Minibinder design against a carboxymuconolactone decarboxylase-like protein

This site asked a binder to cover a nonpolar helical surface while accommodating the acids and lysines around it. The target was a carboxymuconolactone decarboxylase-like domain-containing protein from the Nitrospinae/Tectomicrobia group. All structures and binding effects described here were computed, and none was measured.

Target sequence: MQKPPFIEALEKNAPELLPDAAKNVDFLNADTALPAKVKLLMAAMVDAIKSHPDGVKALVGMARQKGASEDEIKDTLRVVLAMDGMPGFVTATAAYQ

Starting 63-residue minibinder: MSAYDEFEEVLESIASEARRNGESPEKILELMEDALDKFVEEKGFTPEEIIGLWLLIYLVLDE

Computed backbone of the complex, before any changes:
Amino acid sequence: MQKPPFIEALEKNAPELLPDAAKNVDFLNADTALPAKVKLLMAAMVDAIKSHPDGVKALVGMARQKGASEDEIKDTLRVVLAMDGMPGFVTATAAYQ
Amino acid sequence: MSAYDEFEEVLESIASEARRNGESPEKILELMEDALDKFVEEKGFTPEEIIGLWLLIYLVLDE
Repeated sequence: MQKPPFIEALEKNAPELLPDAAKNVDFLNADTALPAKVKLLMAAMVDAIKSHPDGVKALVGMARQKGASEDEIKDTLRVVLAMDGMPGFVTATAAYQ
Repeated sequence: MSAYDEFEEVLESIASEARRNGESPEKILELMEDALDKFVEEKGFTPEEIIGLWLLIYLVLDE
């Protein structure tokens, strides 16, 4: 498979930032003060608001693997609707694809 | 066990064995990239899911 271009750019120009980025992904996937599923759903909301449907799909998928229920996912979408309205909400429906 | 957790275990096994064998960091990265290729080929992931798995290589290398 092909290396993501942003990783290649960091390897070449700022390799010290790769472990820092990795620590953020690790934080989301760990049970800390909040369960991993909750943090992953929080991250999915950010991607929904930023119009990143592929990120929503990936992050909600990861949340499911960490035990997020369909009711918890539905609440997450409802929070996006409450806070961002229709644009973020439409993007958030990538959770179901 | 999540795919993230499963792949982390694979990478830690590679790092542990390679470090015991005195392999260079460059060789360890190559082995981990090869393992990622195989993991993605076996399981199938979207490009966004692959980003998280790829970054995990750098987490384990930094340990």

The binder's third helix lay across the nonpolar surface, its second met the target's N-terminus, and its first reached target Asp26, Gln65 and Lys66. Each mutant was made from, and compared with, the best design so far, called the incumbent.

1. E48R, in helix 3, gave a poorer predicted binder. Binder Glu48 had rested against target Asp54, whereas arginine formed a salt bridge with target Asp47 and touched Gly55 and Ala58. These apparently favorable contacts did not explain the loss.

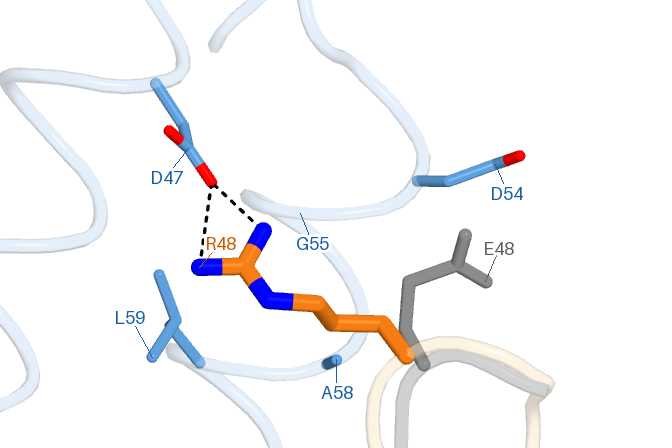
E48R near target Asp47, Asp54, Gly55 and Ala58, with the old side chain gray, the new one orange and target residues blue. In every panel, a dashed line is a polar contact in that particular model; the text counts only contacts that most of the models share.

2. With E49L and L55F in helix 3, predicted binding was weaker. Binder Leu49 kept target Ala58 and added Gly61, while Phe55 reached beyond target Ala21 and Ala22 to Phe6, Ile7 and Val25. Binder Tyr4 lost its contact with that valine, so the larger ring may have crowded it.

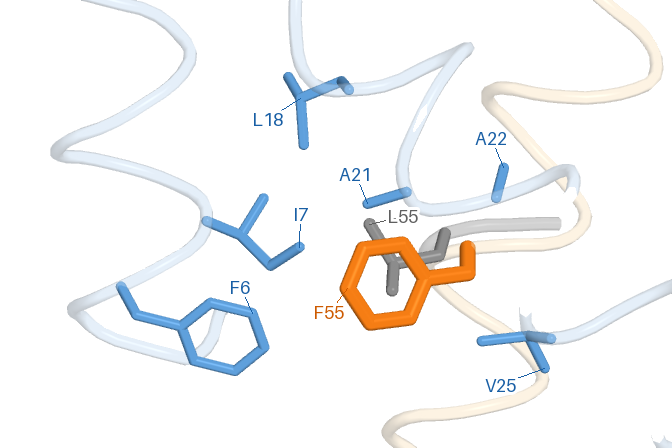
L55F among target Phe6, Ile7, Ala21, Ala22 and Val25.

3. A3D, at the start of helix 1, came out ahead in the prediction and became the incumbent. Alanine had offered target Gln65 only a backbone hydrogen bond. Aspartate kept it and added side-chain hydrogen bonding and packing. Its negative charge may also have stabilized the helix's N-terminal end.

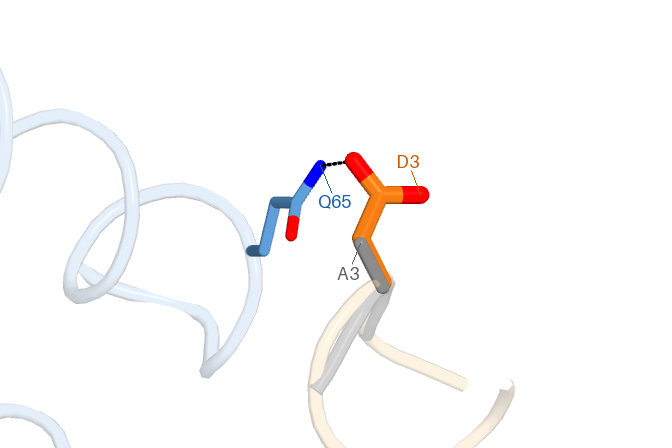
A3D beside target Gln65.

4. G44P, in the loop before helix 3, weakened predicted binding. Neither residue made lasting contact with the target. Proline restricts the backbone far more than glycine and may have strained the turn.

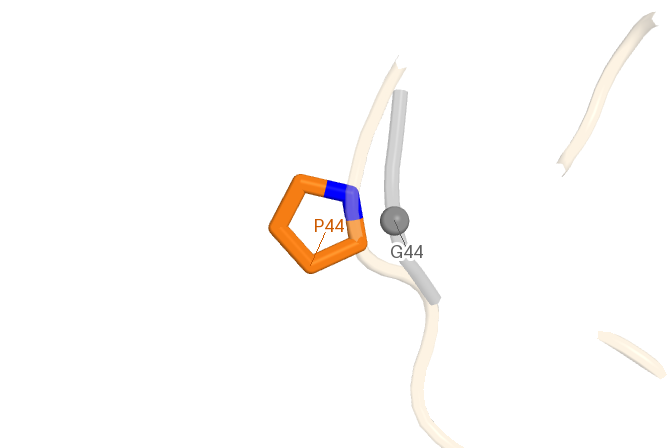
G44P, with no target residue close enough to draw.

5. The mutant with E33V in helix 2 and Y58A in helix 3 was a much poorer predicted binder. Valine gave up the salt bridge to target Lys3, although it also removed an acid near target Glu11. Alanine kept target Leu18 but lost the tyrosine's contacts with Ile7 and Glu11, including the hydrogen bond. Either loss could have dominated.

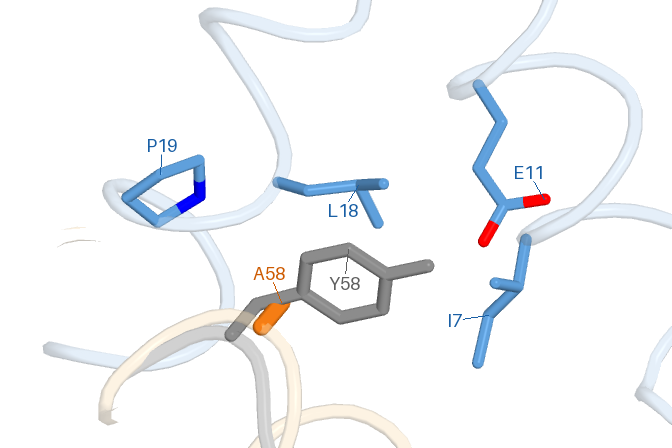
Y58A near target Ile7, Glu11 and Leu18.

6. F45E, in the loop before helix 3, and L59Y, within that helix, together came out behind in the prediction. Binder position 45 stayed off the interface. Tyrosine retained leucine's contacts with target Ala22, Lys23 and Asp26 and added a hydrogen bond to Asp26. The ring's bulk, or the loss of a phenylalanine supporting the fold, may have outweighed that bond.

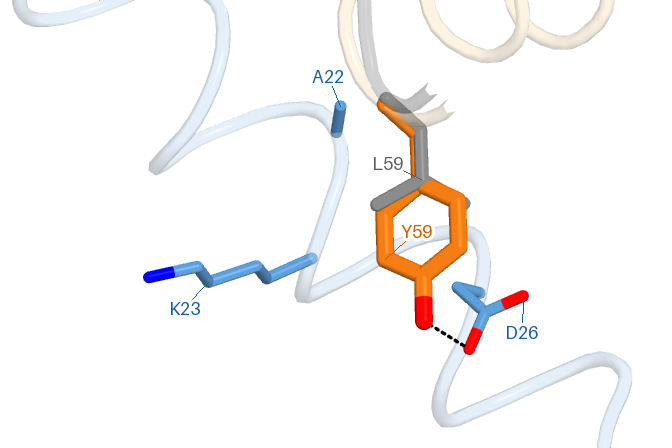
L59Y beside target Ala22, Lys23 and Asp26.

7. Predicted binding was weaker with D62W, at the end of helix 3. Tryptophan, like aspartate, lay against target Pro19, and binder Asp37 lost its contact with target Met1. The large ring found no new partner and probably remained mostly exposed.

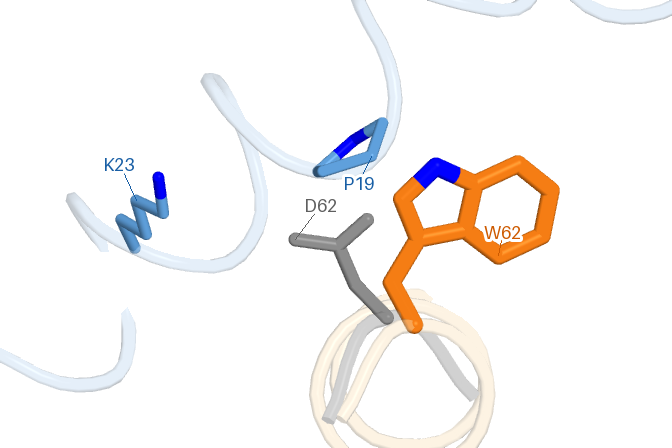
D62W near target Pro19 and Lys23.

8. V40M in helix 2, paired with E48H in helix 3, fell far behind in the prediction. Methionine lost valine's contact with target Met1, and binder Ile50 parted from that residue too. Histidine kept target Gly55 and Ala58, which the incumbent's glutamate also touched, but lost Asp54. Disturbed packing around the target's N-terminus was one plausible cause.

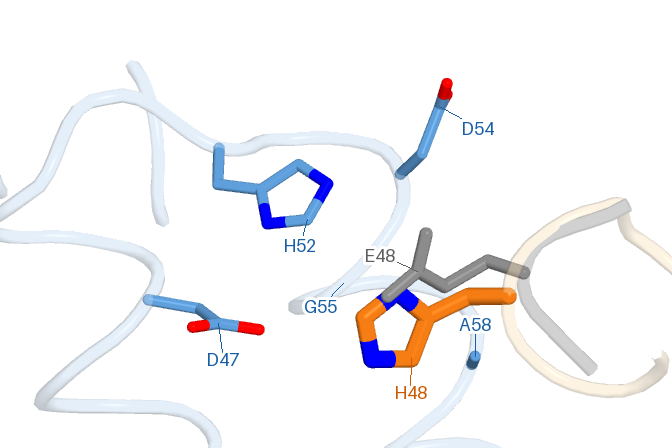
E48H near target Asp54, Gly55 and Ala58.

9. D3N in helix 1 and L59F in helix 3 produced a poorer predicted binder. Asparagine stayed against target Gln65 and kept the backbone hydrogen bond, but lost the side-chain one. Phenylalanine met target Ala22, Lys23 and Asp26, just as leucine had. The lost bond, the lost charge or the added bulk could each have mattered.

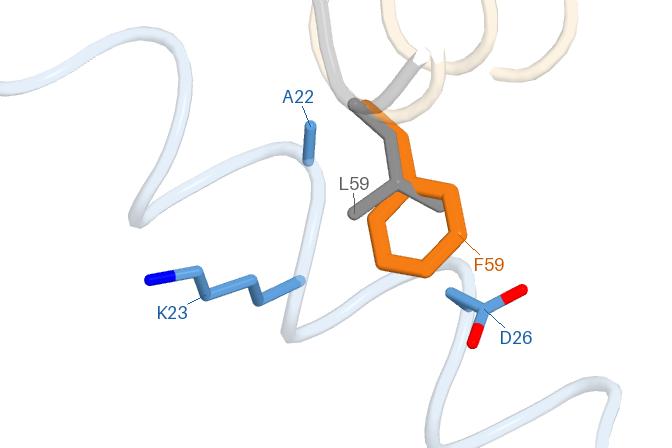
L59F beside target Ala22, Lys23 and Asp26.

10. D3L alone made predicted binding much weaker. Leucine preserved the packing and backbone hydrogen bond with target Gln65 but could not hydrogen-bond through its side chain. This suggested that the start of helix 1 needed aspartate's polarity or charge more than simple contact.

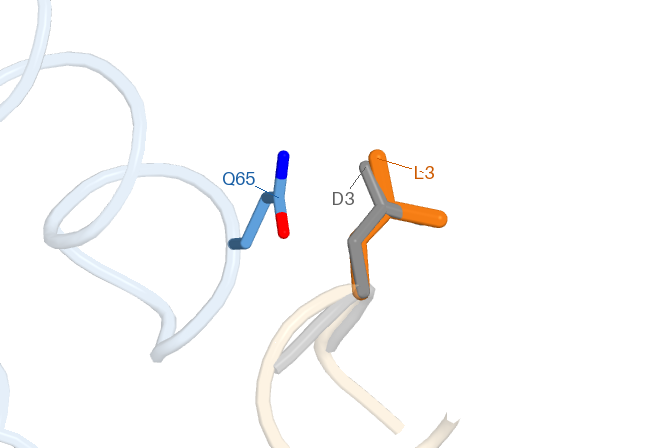
D3L beside target Gln65.

11. The reversion D3A, combined with G52Q in helix 3, came out behind in the prediction. Alanine retained only the backbone bond to target Gln65. Where glycine had grazed target Val25, glutamine pressed against Val25 and Met62, but binder Tyr4 lost its hydrogen bond to target Asp26. The result agreed with the earlier preference for aspartate and left glutamine's own effect unresolved.

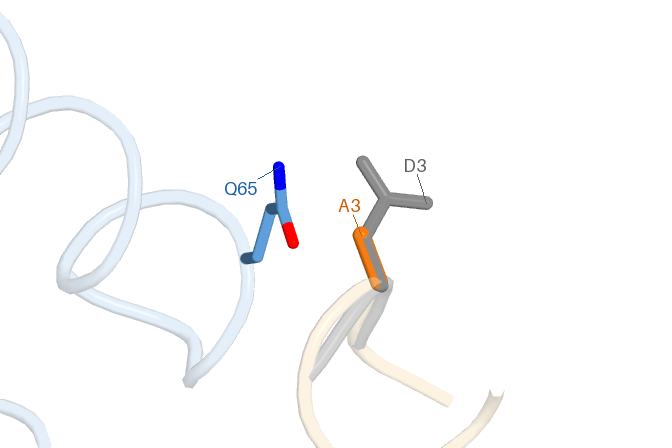
D3A beside target Gln65.

12. With Y4N in helix 1 and Y58W in helix 3, predicted binding was far weaker. Binder Tyr4 had covered target Val25 and Asn29 and hydrogen-bonded to Asp26, whereas asparagine only skimmed the surface. Tryptophan stayed against target Glu11 and Leu18 but lost Ile7 and the hydrogen bond to Glu11. Both mutations removed a combination of ring packing and polar bonding, a likely source of the penalty.

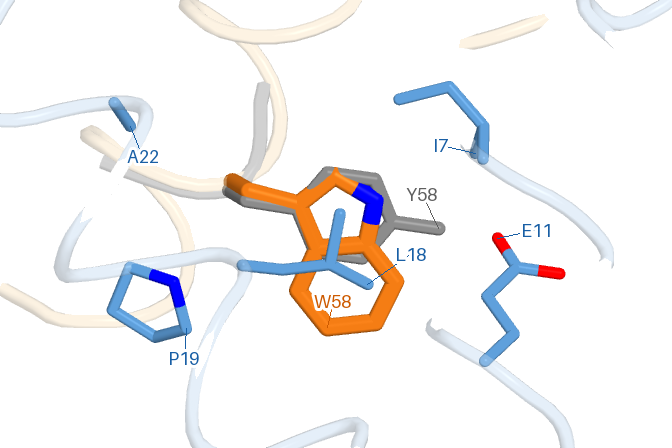
Y58W near target Ile7, Glu11 and Leu18.

13. The mutant with E8K in helix 1 and D37E in helix 2 was a better predicted binder and became the incumbent, with A3D retained. Binder Glu8 had placed a negative charge near target Asp26, and lysine turned that pairing into a salt bridge. Binder Glu37 made only glancing contact with target Met1, where aspartate had packed. The charge reversal seemed the likelier contributor, though it was never tested alone.

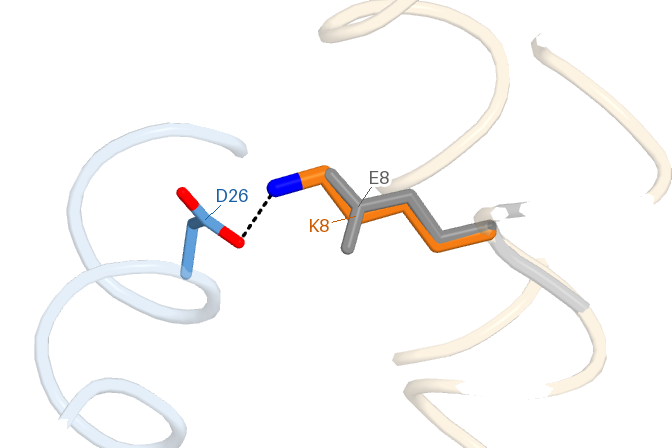
E8K beside target Asp26.

14. E49Q and L59F, both in helix 3, came out behind the new incumbent in the prediction. Glutamine still touched target Ala58, and phenylalanine still met target Ala22, Lys23 and Asp26. Binder Leu55 exchanged target Ala21 for Val25, hinting at shifted packing, but the contacts gave no clear explanation.

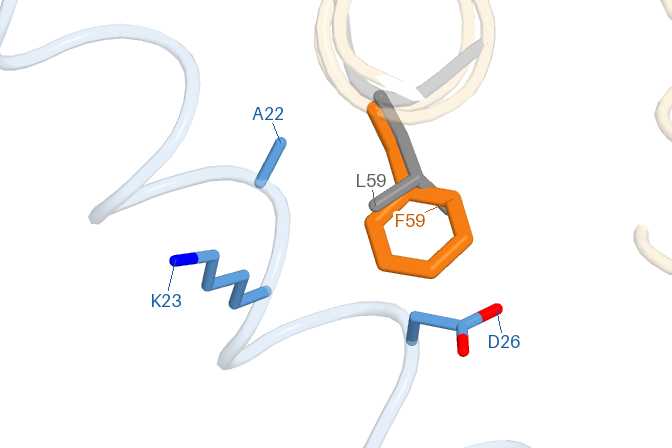
L59F with target Ala22, Lys23 and Asp26.

15. Combining L55W and L59F in helix 3 weakened predicted binding. Tryptophan added target Leu18 and Val25 to leucine's contacts, while phenylalanine gained no partners. Binder Tyr4 lost target Val25, and binder Trp54 lost target Met1 and Gln2, suggesting that the extra bulk displaced neighboring side chains.

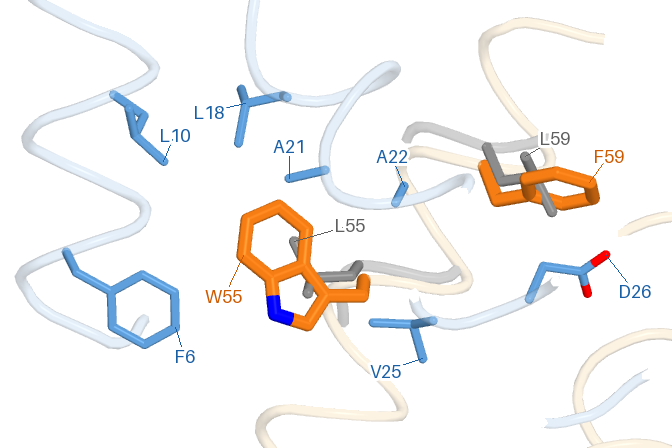
L55W and L59F among target Phe6, Leu18, Ala21, Ala22, Val25 and Asp26.

16. K27R, in helix 2, left predicted binding essentially unchanged, and the incumbent stayed. The mutation conserved the positive charge, and neither side chain consistently reached the target.

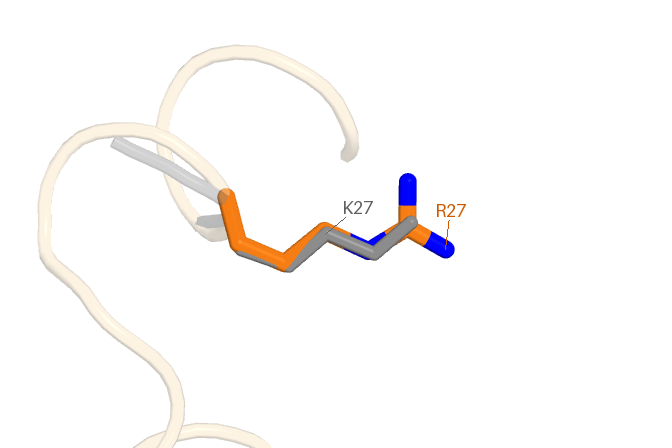
K27R, with no target residue close enough to draw.

17. P25Q, early in helix 2, came out about level in the prediction and was not kept. Proline and glutamine both lay outside the interface, which probably explained the tolerance.

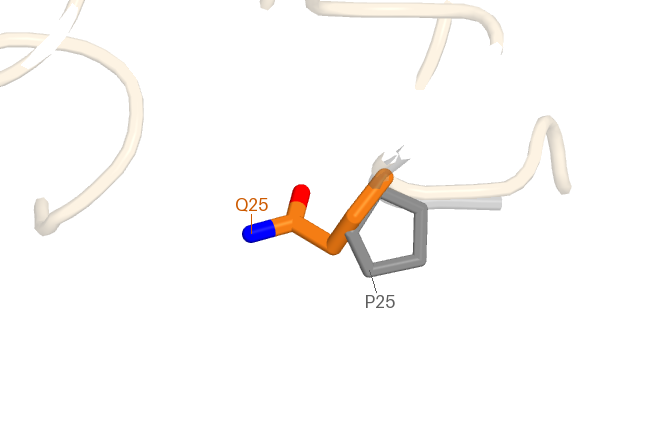
P25Q, with no target residue close enough to draw.

The best design overall was mutant 13, carrying A3D, E8K and D37E. It was a far better predicted binder than the starting design, and its interface was modelled with confidence.

Final sequence: MSDYDEFKEVLESIASEARRNGESPEKILELMEDALEKFVEEKGFTPEEIIGLWLLIYLVLDE

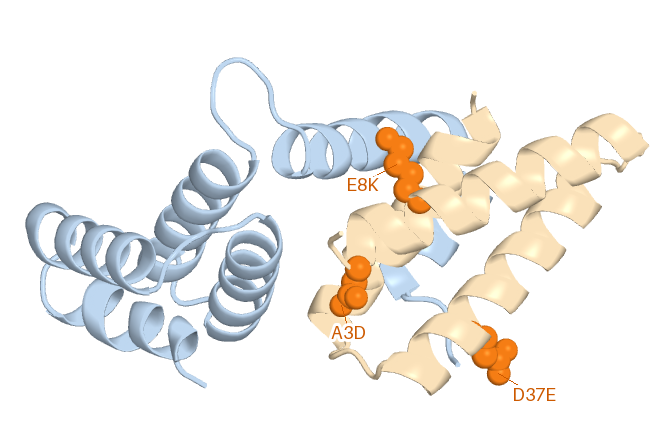
The final complex, with the target pale blue, the binder pale orange and the side chains from A3D, E8K and D37E as orange spheres.

The predictions favored a closely fitted nonpolar center on binder helix 3. There, Ile51 and Trp54 covered the target's N-terminal region, leucines at 55 and 59 flanked target Ala22, and Tyr58 combined packing with a hydrogen bond to target Glu11. Aliphatic binder residues Leu36, Val40 and Ile50 held target Met1.

Around that center, the predictions favored complementary polar groups, most clearly binder Asp3 against target Gln65 and probably binder Lys8 opposite target Asp26. The best design also kept Tyr4 against target Val25, Asp26 and Asn29, and salt bridges from binder Asp5 and Glu33 to target Lys66 and Lys3, respectively.

The predictions argued against leucine at binder position 3, proline at 44, arginine at 48 and tryptophan at 62. On evidence from paired mutations only, they also discouraged aromatic residues at 55 or 59 and replacing binder Tyr4, Glu33, Val40 or Tyr58. Overall, they favored matching charges and hydrogen bonds at the rim over adding bulk at the center.